# Side-chain swaps in a nanobody against a Cro/Cl family regulator

The target is a Cro/Cl family transcriptional regulator from an Actinomycetota bacterium.

Target sequence, possibly a single domain: MNLAACVNGARRDESVARLRRALAIRAMAANGMSQQAIARELGVSQPAVSQALAASARVSGLDLELVLEAVSPVLKVVAEQRGFSDLAVFGSVARGEAGPESDVDLIVRPPSDAQIADMVSLAQIFSEIVGRHVDVISYGALKEGVDDDIRSEMVRL

Starting nanobody, numbered sequentially rather than by an antibody scheme: QVQLVESGGGLVQAGGSLRLSCAASGSDFEVQPMGWYRQAPGKQREVVATSNDGGTPYYADSVKGRFTISRDNDKNTVDLQMNNLKPEDTADYYCRAAVRLRGGVFKVYWGQGTQVTVSS

Every structure and binding outcome here comes from computation, not from measurement.

## Round 1: Arg96Val

When Arg96Val is introduced into the starting design, predicted binding is greatly weakened. Arg96, in the binder's CDR3 loop, forms a salt bridge with target Glu65, hydrogen-bonds to the backbone of target Val93 and Ala94, and rests against target Gly96. Valine's short, nonpolar side chain can supply none of those polar bonds, which may be why no reliable complex emerges. Arginine stays.

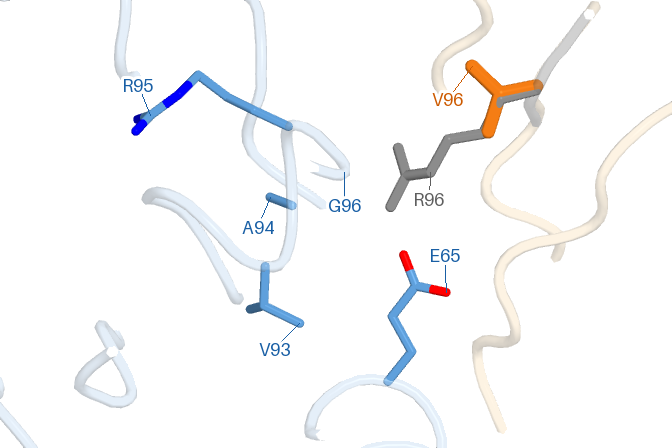
Arg96Val laid onto the earlier pose, with the old side chain gray, the new one orange, and target residues including Glu65, Val93 and Ala94 blue. Dashes in these pictures mark polar contacts in a single prediction; some don't hold up in repeat predictions, and the text doesn't count them.

## Round 2: Arg100Tyr

Consider Arg100Tyr, which sharply worsens modelled binding. Although this CDR3 arginine lies near the like charge of target Lys76, it leans on the target's last residue, Leu157, and hydrogen-bonds to its backbone. The tyrosine variant cannot be placed with confidence and is dropped. A flexible, positive side chain may suit this chain end better than a rigid ring.

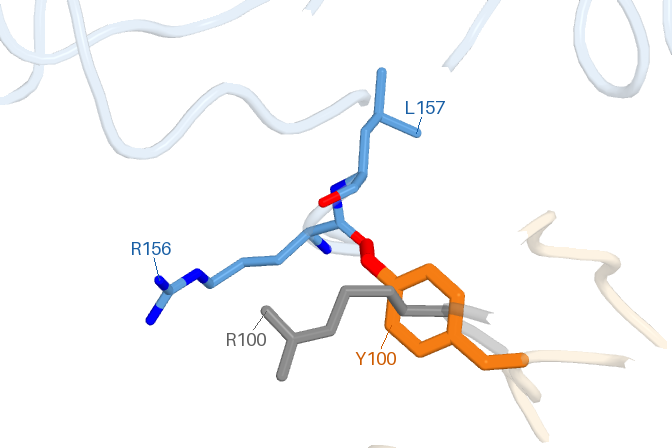
Arg100Tyr beside target Arg156 and Leu157.

## Round 3: Pro33Leu

Pro33Leu is evaluated for its effect on binding, and the prediction is favorable. Proline at this CDR1 position touches target Val155, whereas leucine lies against target Glu153. Its longer side chain plausibly reaches the nonpolar stem of the glutamate, though removing proline also frees the loop's backbone. This variant becomes the running best.

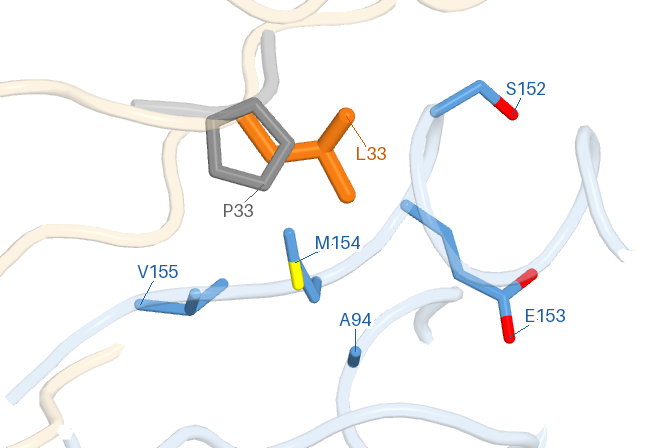
Pro33Leu with target Ala94 and Ser152 through Val155.

## Round 4: Phe106Ser

The computed interaction between the target and the Phe106Ser variant suffers badly. Phe106, in CDR3, nestles among target Leu68, Val89, Val93 and Val155, while its backbone hydrogen-bonds to target Ser72. Small, polar serine would probably leave this hydrophobic pocket unfilled. No convincing bound arrangement is found, and phenylalanine is retained.

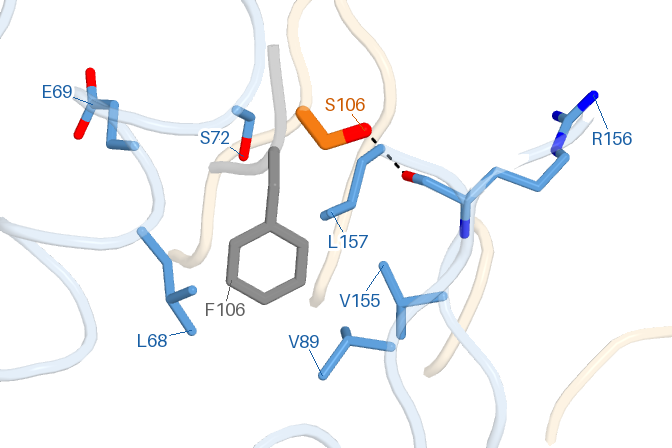
Phe106Ser among target residues including Leu68, Ser72, Val89 and Val155.

## Round 5: Leu33Tyr

Checked in silico, Leu33Tyr looks like a downgrade. Tyrosine keeps leucine's contact with target Glu153 and also reaches target Ala94 and Arg95, but binder Asn52 loses a hydrogen bond to the backbone of target Arg151. The bulky ring may nudge its neighbors out of place: touching more of the target need not mean fitting better. Leucine stays.

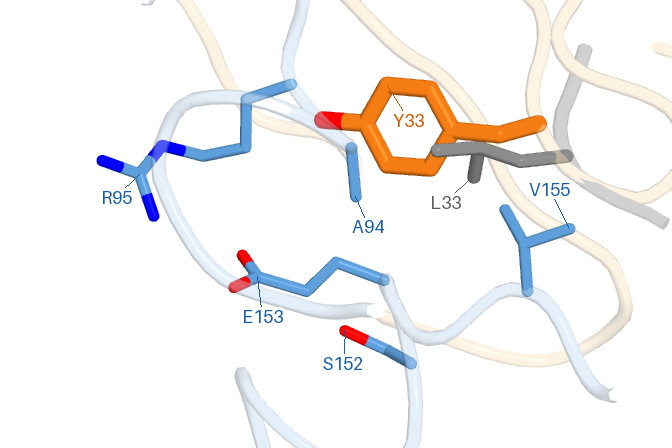
Leu33Tyr near target Ala94, Arg95 and Glu153.

## Round 6: Asn52Ala

Predicted affinity for the Asn52Ala variant stays about the same. In CDR2, Asn52 hydrogen-bonds to the backbone of target Arg151 and Ser152. Alanine gives up those bonds but still touches Ser152. They seem to bring little net benefit, perhaps because water can satisfy the same groups. The running best is unchanged.

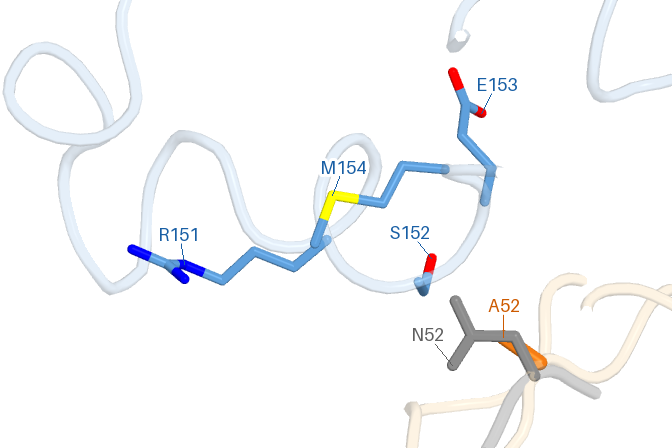
Asn52Ala alongside target Arg151 through Met154.

## Round 7: Phe106Ile

When Phe106Ile enters the running best, modelled binding weakens. Isoleucine keeps the contacts with target Leu68, Ser72 and Val155 and adds Leu157, but no longer reaches Val89 or Val93. Among other shifts, binder Arg96 loses its hydrogen bond to target Val93. Being hydrophobic is apparently not enough, since the pocket seems to prefer the reach and shape of a ring. The swap is discarded.

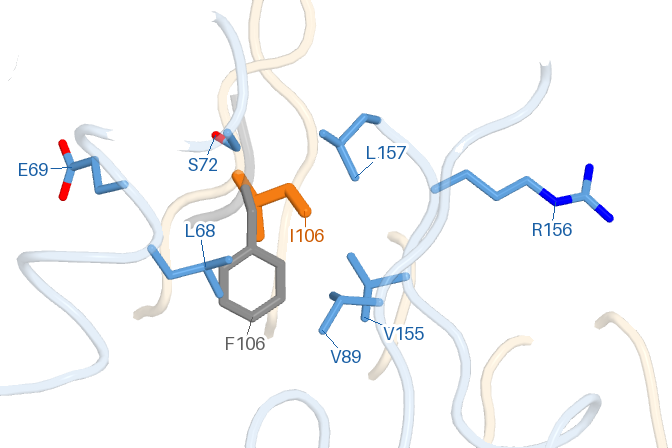
Phe106Ile with target residues including Leu68, Val89, Val155 and Leu157.

## Round 8: Gly104Leu

Consider Gly104Leu, which is expected to worsen binding. The backbone of this CDR3 glycine hydrogen-bonds to target Ser72. Leucine instead bonds backbone to backbone with target Leu68 and settles against Leu68, Val89 and Leu157. The nanobody shifts, gaining some contacts while its framework Tyr37 lets go of target Arg95. The rearrangement probably costs more than the new packing repays, and glycine stays.

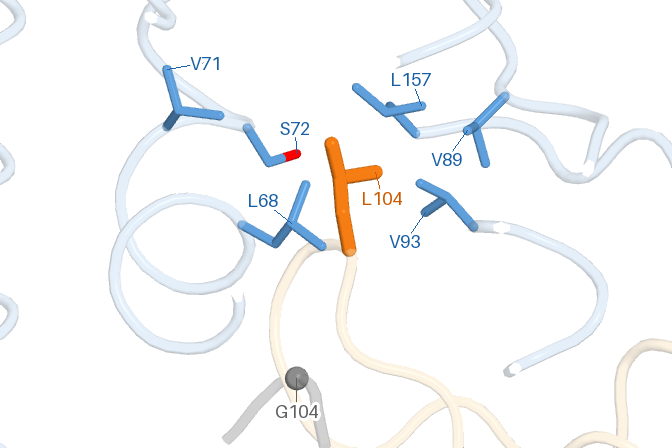
Gly104Leu near target Leu68, Val89 and Leu157, with the old binder laid onto the new pose.

## Round 9: Gly104Asp

Gly104Asp is evaluated next, and the computed effect on binding is unfavorable. The residue's backbone hydrogen bond moves from target Ser72 to Lys76. Binder Leu33 and Ala98 pick up target Val155, but binder Arg100 and Val105 part from target Leu157 and Glu69, respectively. With both a nonpolar and an acidic replacement rejected, the loop may depend on glycine's backbone freedom.

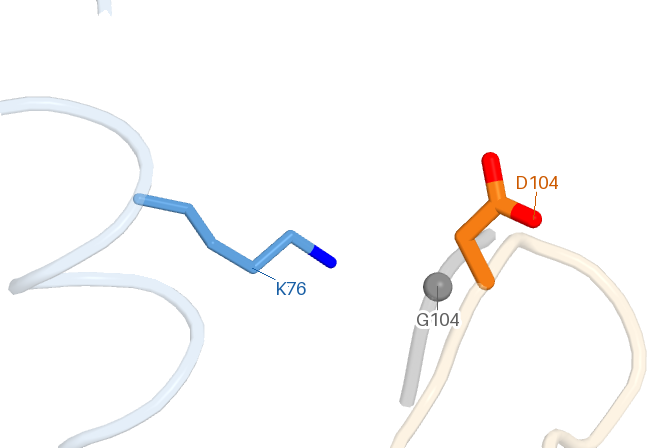
Gly104Asp and target Lys76, with the old binder laid onto the new pose.

## Round 10: Phe106Tyr

The predicted interaction between the target and the Phe106Tyr variant is essentially unaffected. Tyrosine preserves phenylalanine's contacts, adds target Leu157, and hydrogen-bonds to the backbone of target Val93. The ring appears to be what matters, and the new bond may only offset the cost of burying a hydroxyl. The running best keeps phenylalanine.

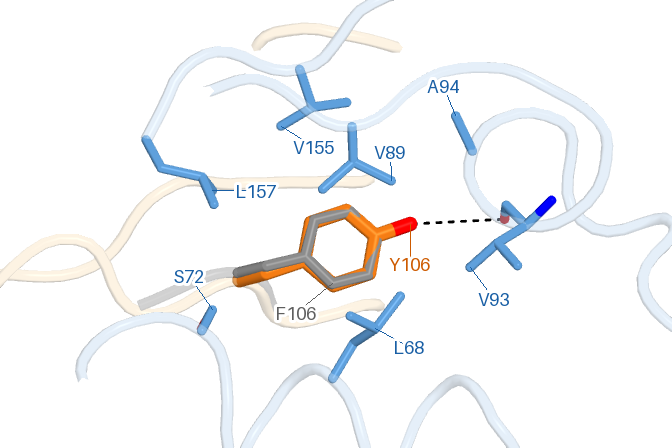
Phe106Tyr among target residues including Leu68, Val89, Val93 and Leu157.

## Round 11: Arg96Glu

Checked computationally, Arg96Glu looks like a severe downgrade. A negative charge replaces the arginine that pairs with target Glu65, and no dependable placement results. Repulsion could contribute, but neutral valine also fares very poorly, so the likelier shared cause is losing arginine's salt bridge and hydrogen bonds. The swap is dropped.

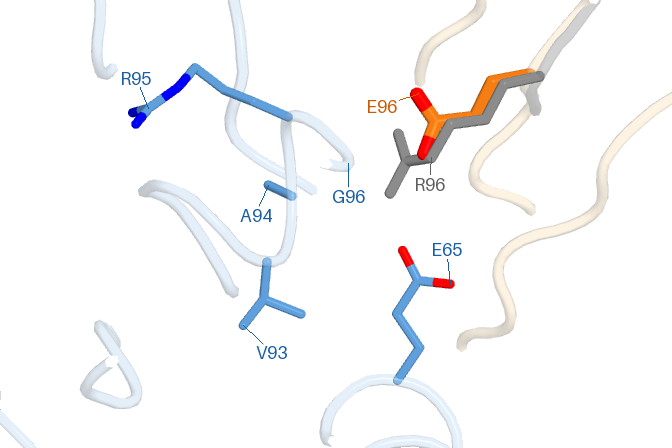
Arg96Glu laid onto the earlier pose, with target Glu65 and Val93 through Gly96.

## Round 12: Gly104Lys

Predicted affinity for the Gly104Lys variant goes down. As with aspartate, the backbone bonds to target Lys76 instead of Ser72. Despite gains elsewhere, binder Arg100 leaves target Leu157, and binder Val105 leaves target Glu69 and Pro73. Opposite charges cause similar disturbances and leucine also does worse, which points to loop shape more than charge. Glycine remains.

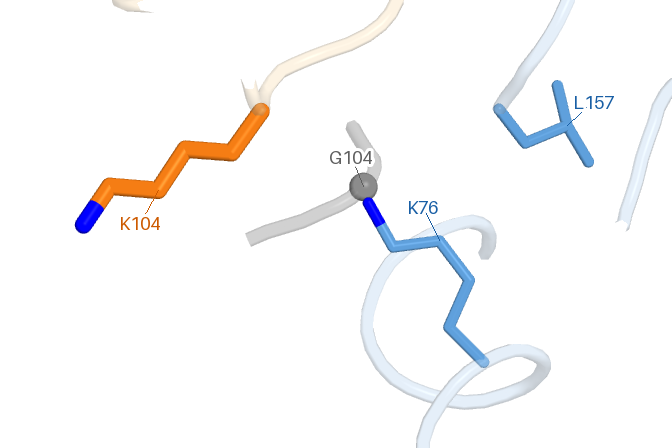
Gly104Lys beside target Lys76 and Leu157.

## Round 13: Pro57Thr

When Pro57Thr is introduced into the running best, predicted binding improves. Neither residue at this CDR2 position consistently touches the target, so the effect seems indirect. Binder Thr56 now meets target Ser152, binder Tyr37 meets target Gly96, and binder Trp110 hydrogen-bonds to target Glu65, while binder Asn52 loses its bond to target Arg151. Releasing proline's constraint may let the nanobody settle more comfortably. The swap joins Pro33Leu in the running best.

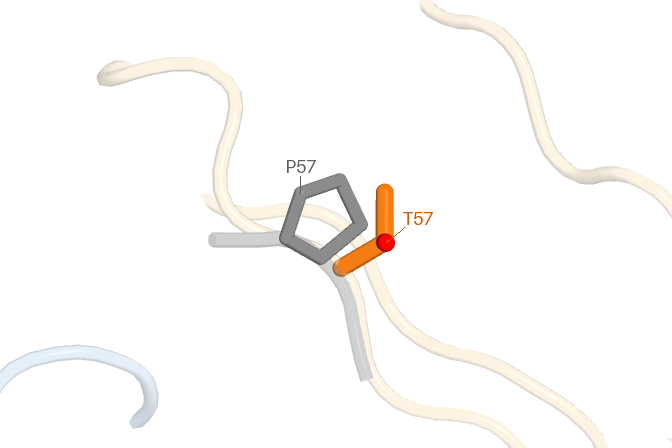
Pro57Thr, with no target residue near enough to be drawn.

## Round 14: Lys107Gly

Consider Lys107Gly, which improves modelled binding. Lys107, in CDR3, forms a salt bridge with target Glu69 but also sits near the positive charge of target Arg12. Glycine makes no lasting contact. Binder Phe106 gains target Leu157, while binder Glu30 loses its salt bridge to target Arg156 and binder Gly104 its bond to target Ser72. The contacts alone do not explain the gain, though reduced repulsion or a more pliable loop might. The swap is carried forward.

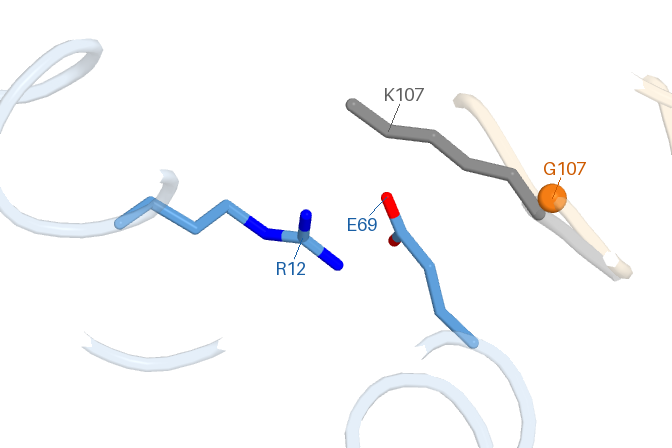
Lys107Gly with target Arg12 and Glu69.

## Round 15: Arg100Asp

Arg100Asp is evaluated for its effect on binding, and the prediction is strongly unfavorable. Arginine rests on target Leu157, whereas aspartate finds no stable partner. Among wider changes, binder Phe106 loses target Val93 and binder Val105 loses target Glu69. Together with the tyrosine result, this suggests that arginine's length, charge or both help seat CDR3. Arginine stays.

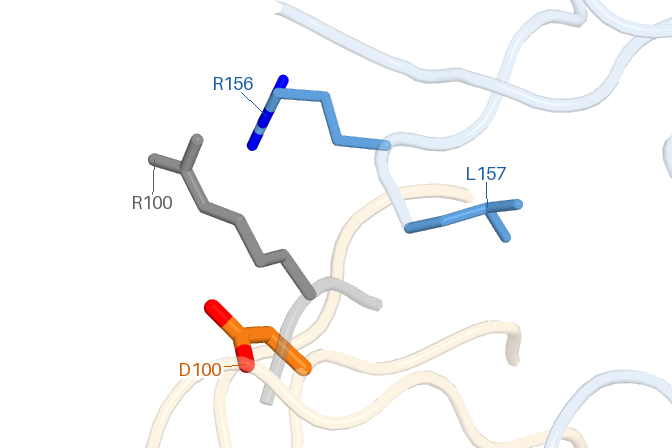
Arg100Asp beside target Arg156 and Leu157.

## The resulting design

The overall best is Pro33Leu/Pro57Thr/Lys107Gly, which has a confidently modelled interface and is predicted to bind far better than the starting design.

Final sequence: QVQLVESGGGLVQAGGSLRLSCAASGSDFEVQLMGWYRQAPGKQREVVATSNDGGTTYYADSVKGRFTISRDNDKNTVDLQMNNLKPEDTADYYCRAAVRLRGGVFGVYWGQGTQVTVSS

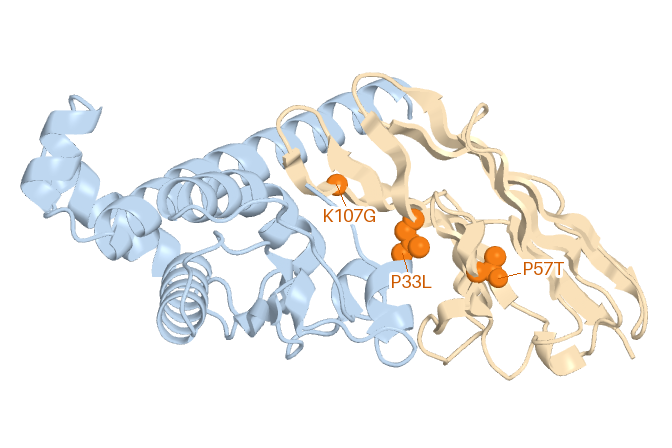
The whole final complex, with the target pale blue, the binder pale orange, and the side chains changed by Pro33Leu/Pro57Thr/Lys107Gly as orange spheres.

## What this target wants from a binder

The predictions favor an interface anchored by CDR3. Binder position 96 calls for arginine, to engage target Glu65 and the backbone of Val93 and Ala94. Binder position 100 also prefers arginine, lying against target Leu157. Binder position 106 needs an aromatic ring, phenylalanine or tyrosine, in the pocket formed by target Leu68, Val89, Val93 and Val155.

Around these anchors, the predictions favor a binder with leucine at 33, threonine at 57, and glycine at 104 and 107. None holds a persistent target contact in the final model, so they may act through loop shape. Binder Asn52 tolerates alanine. Binder Gln32 and Asp53 engage target Arg156, and binder Tyr37 engages target Arg95, but their importance is untested.

The modelled outcomes argue against replacing either anchoring arginine, removing the ring at binder position 106, enlarging position 33 to tyrosine, or giving position 104 a side chain, even when the swap brings new contacts.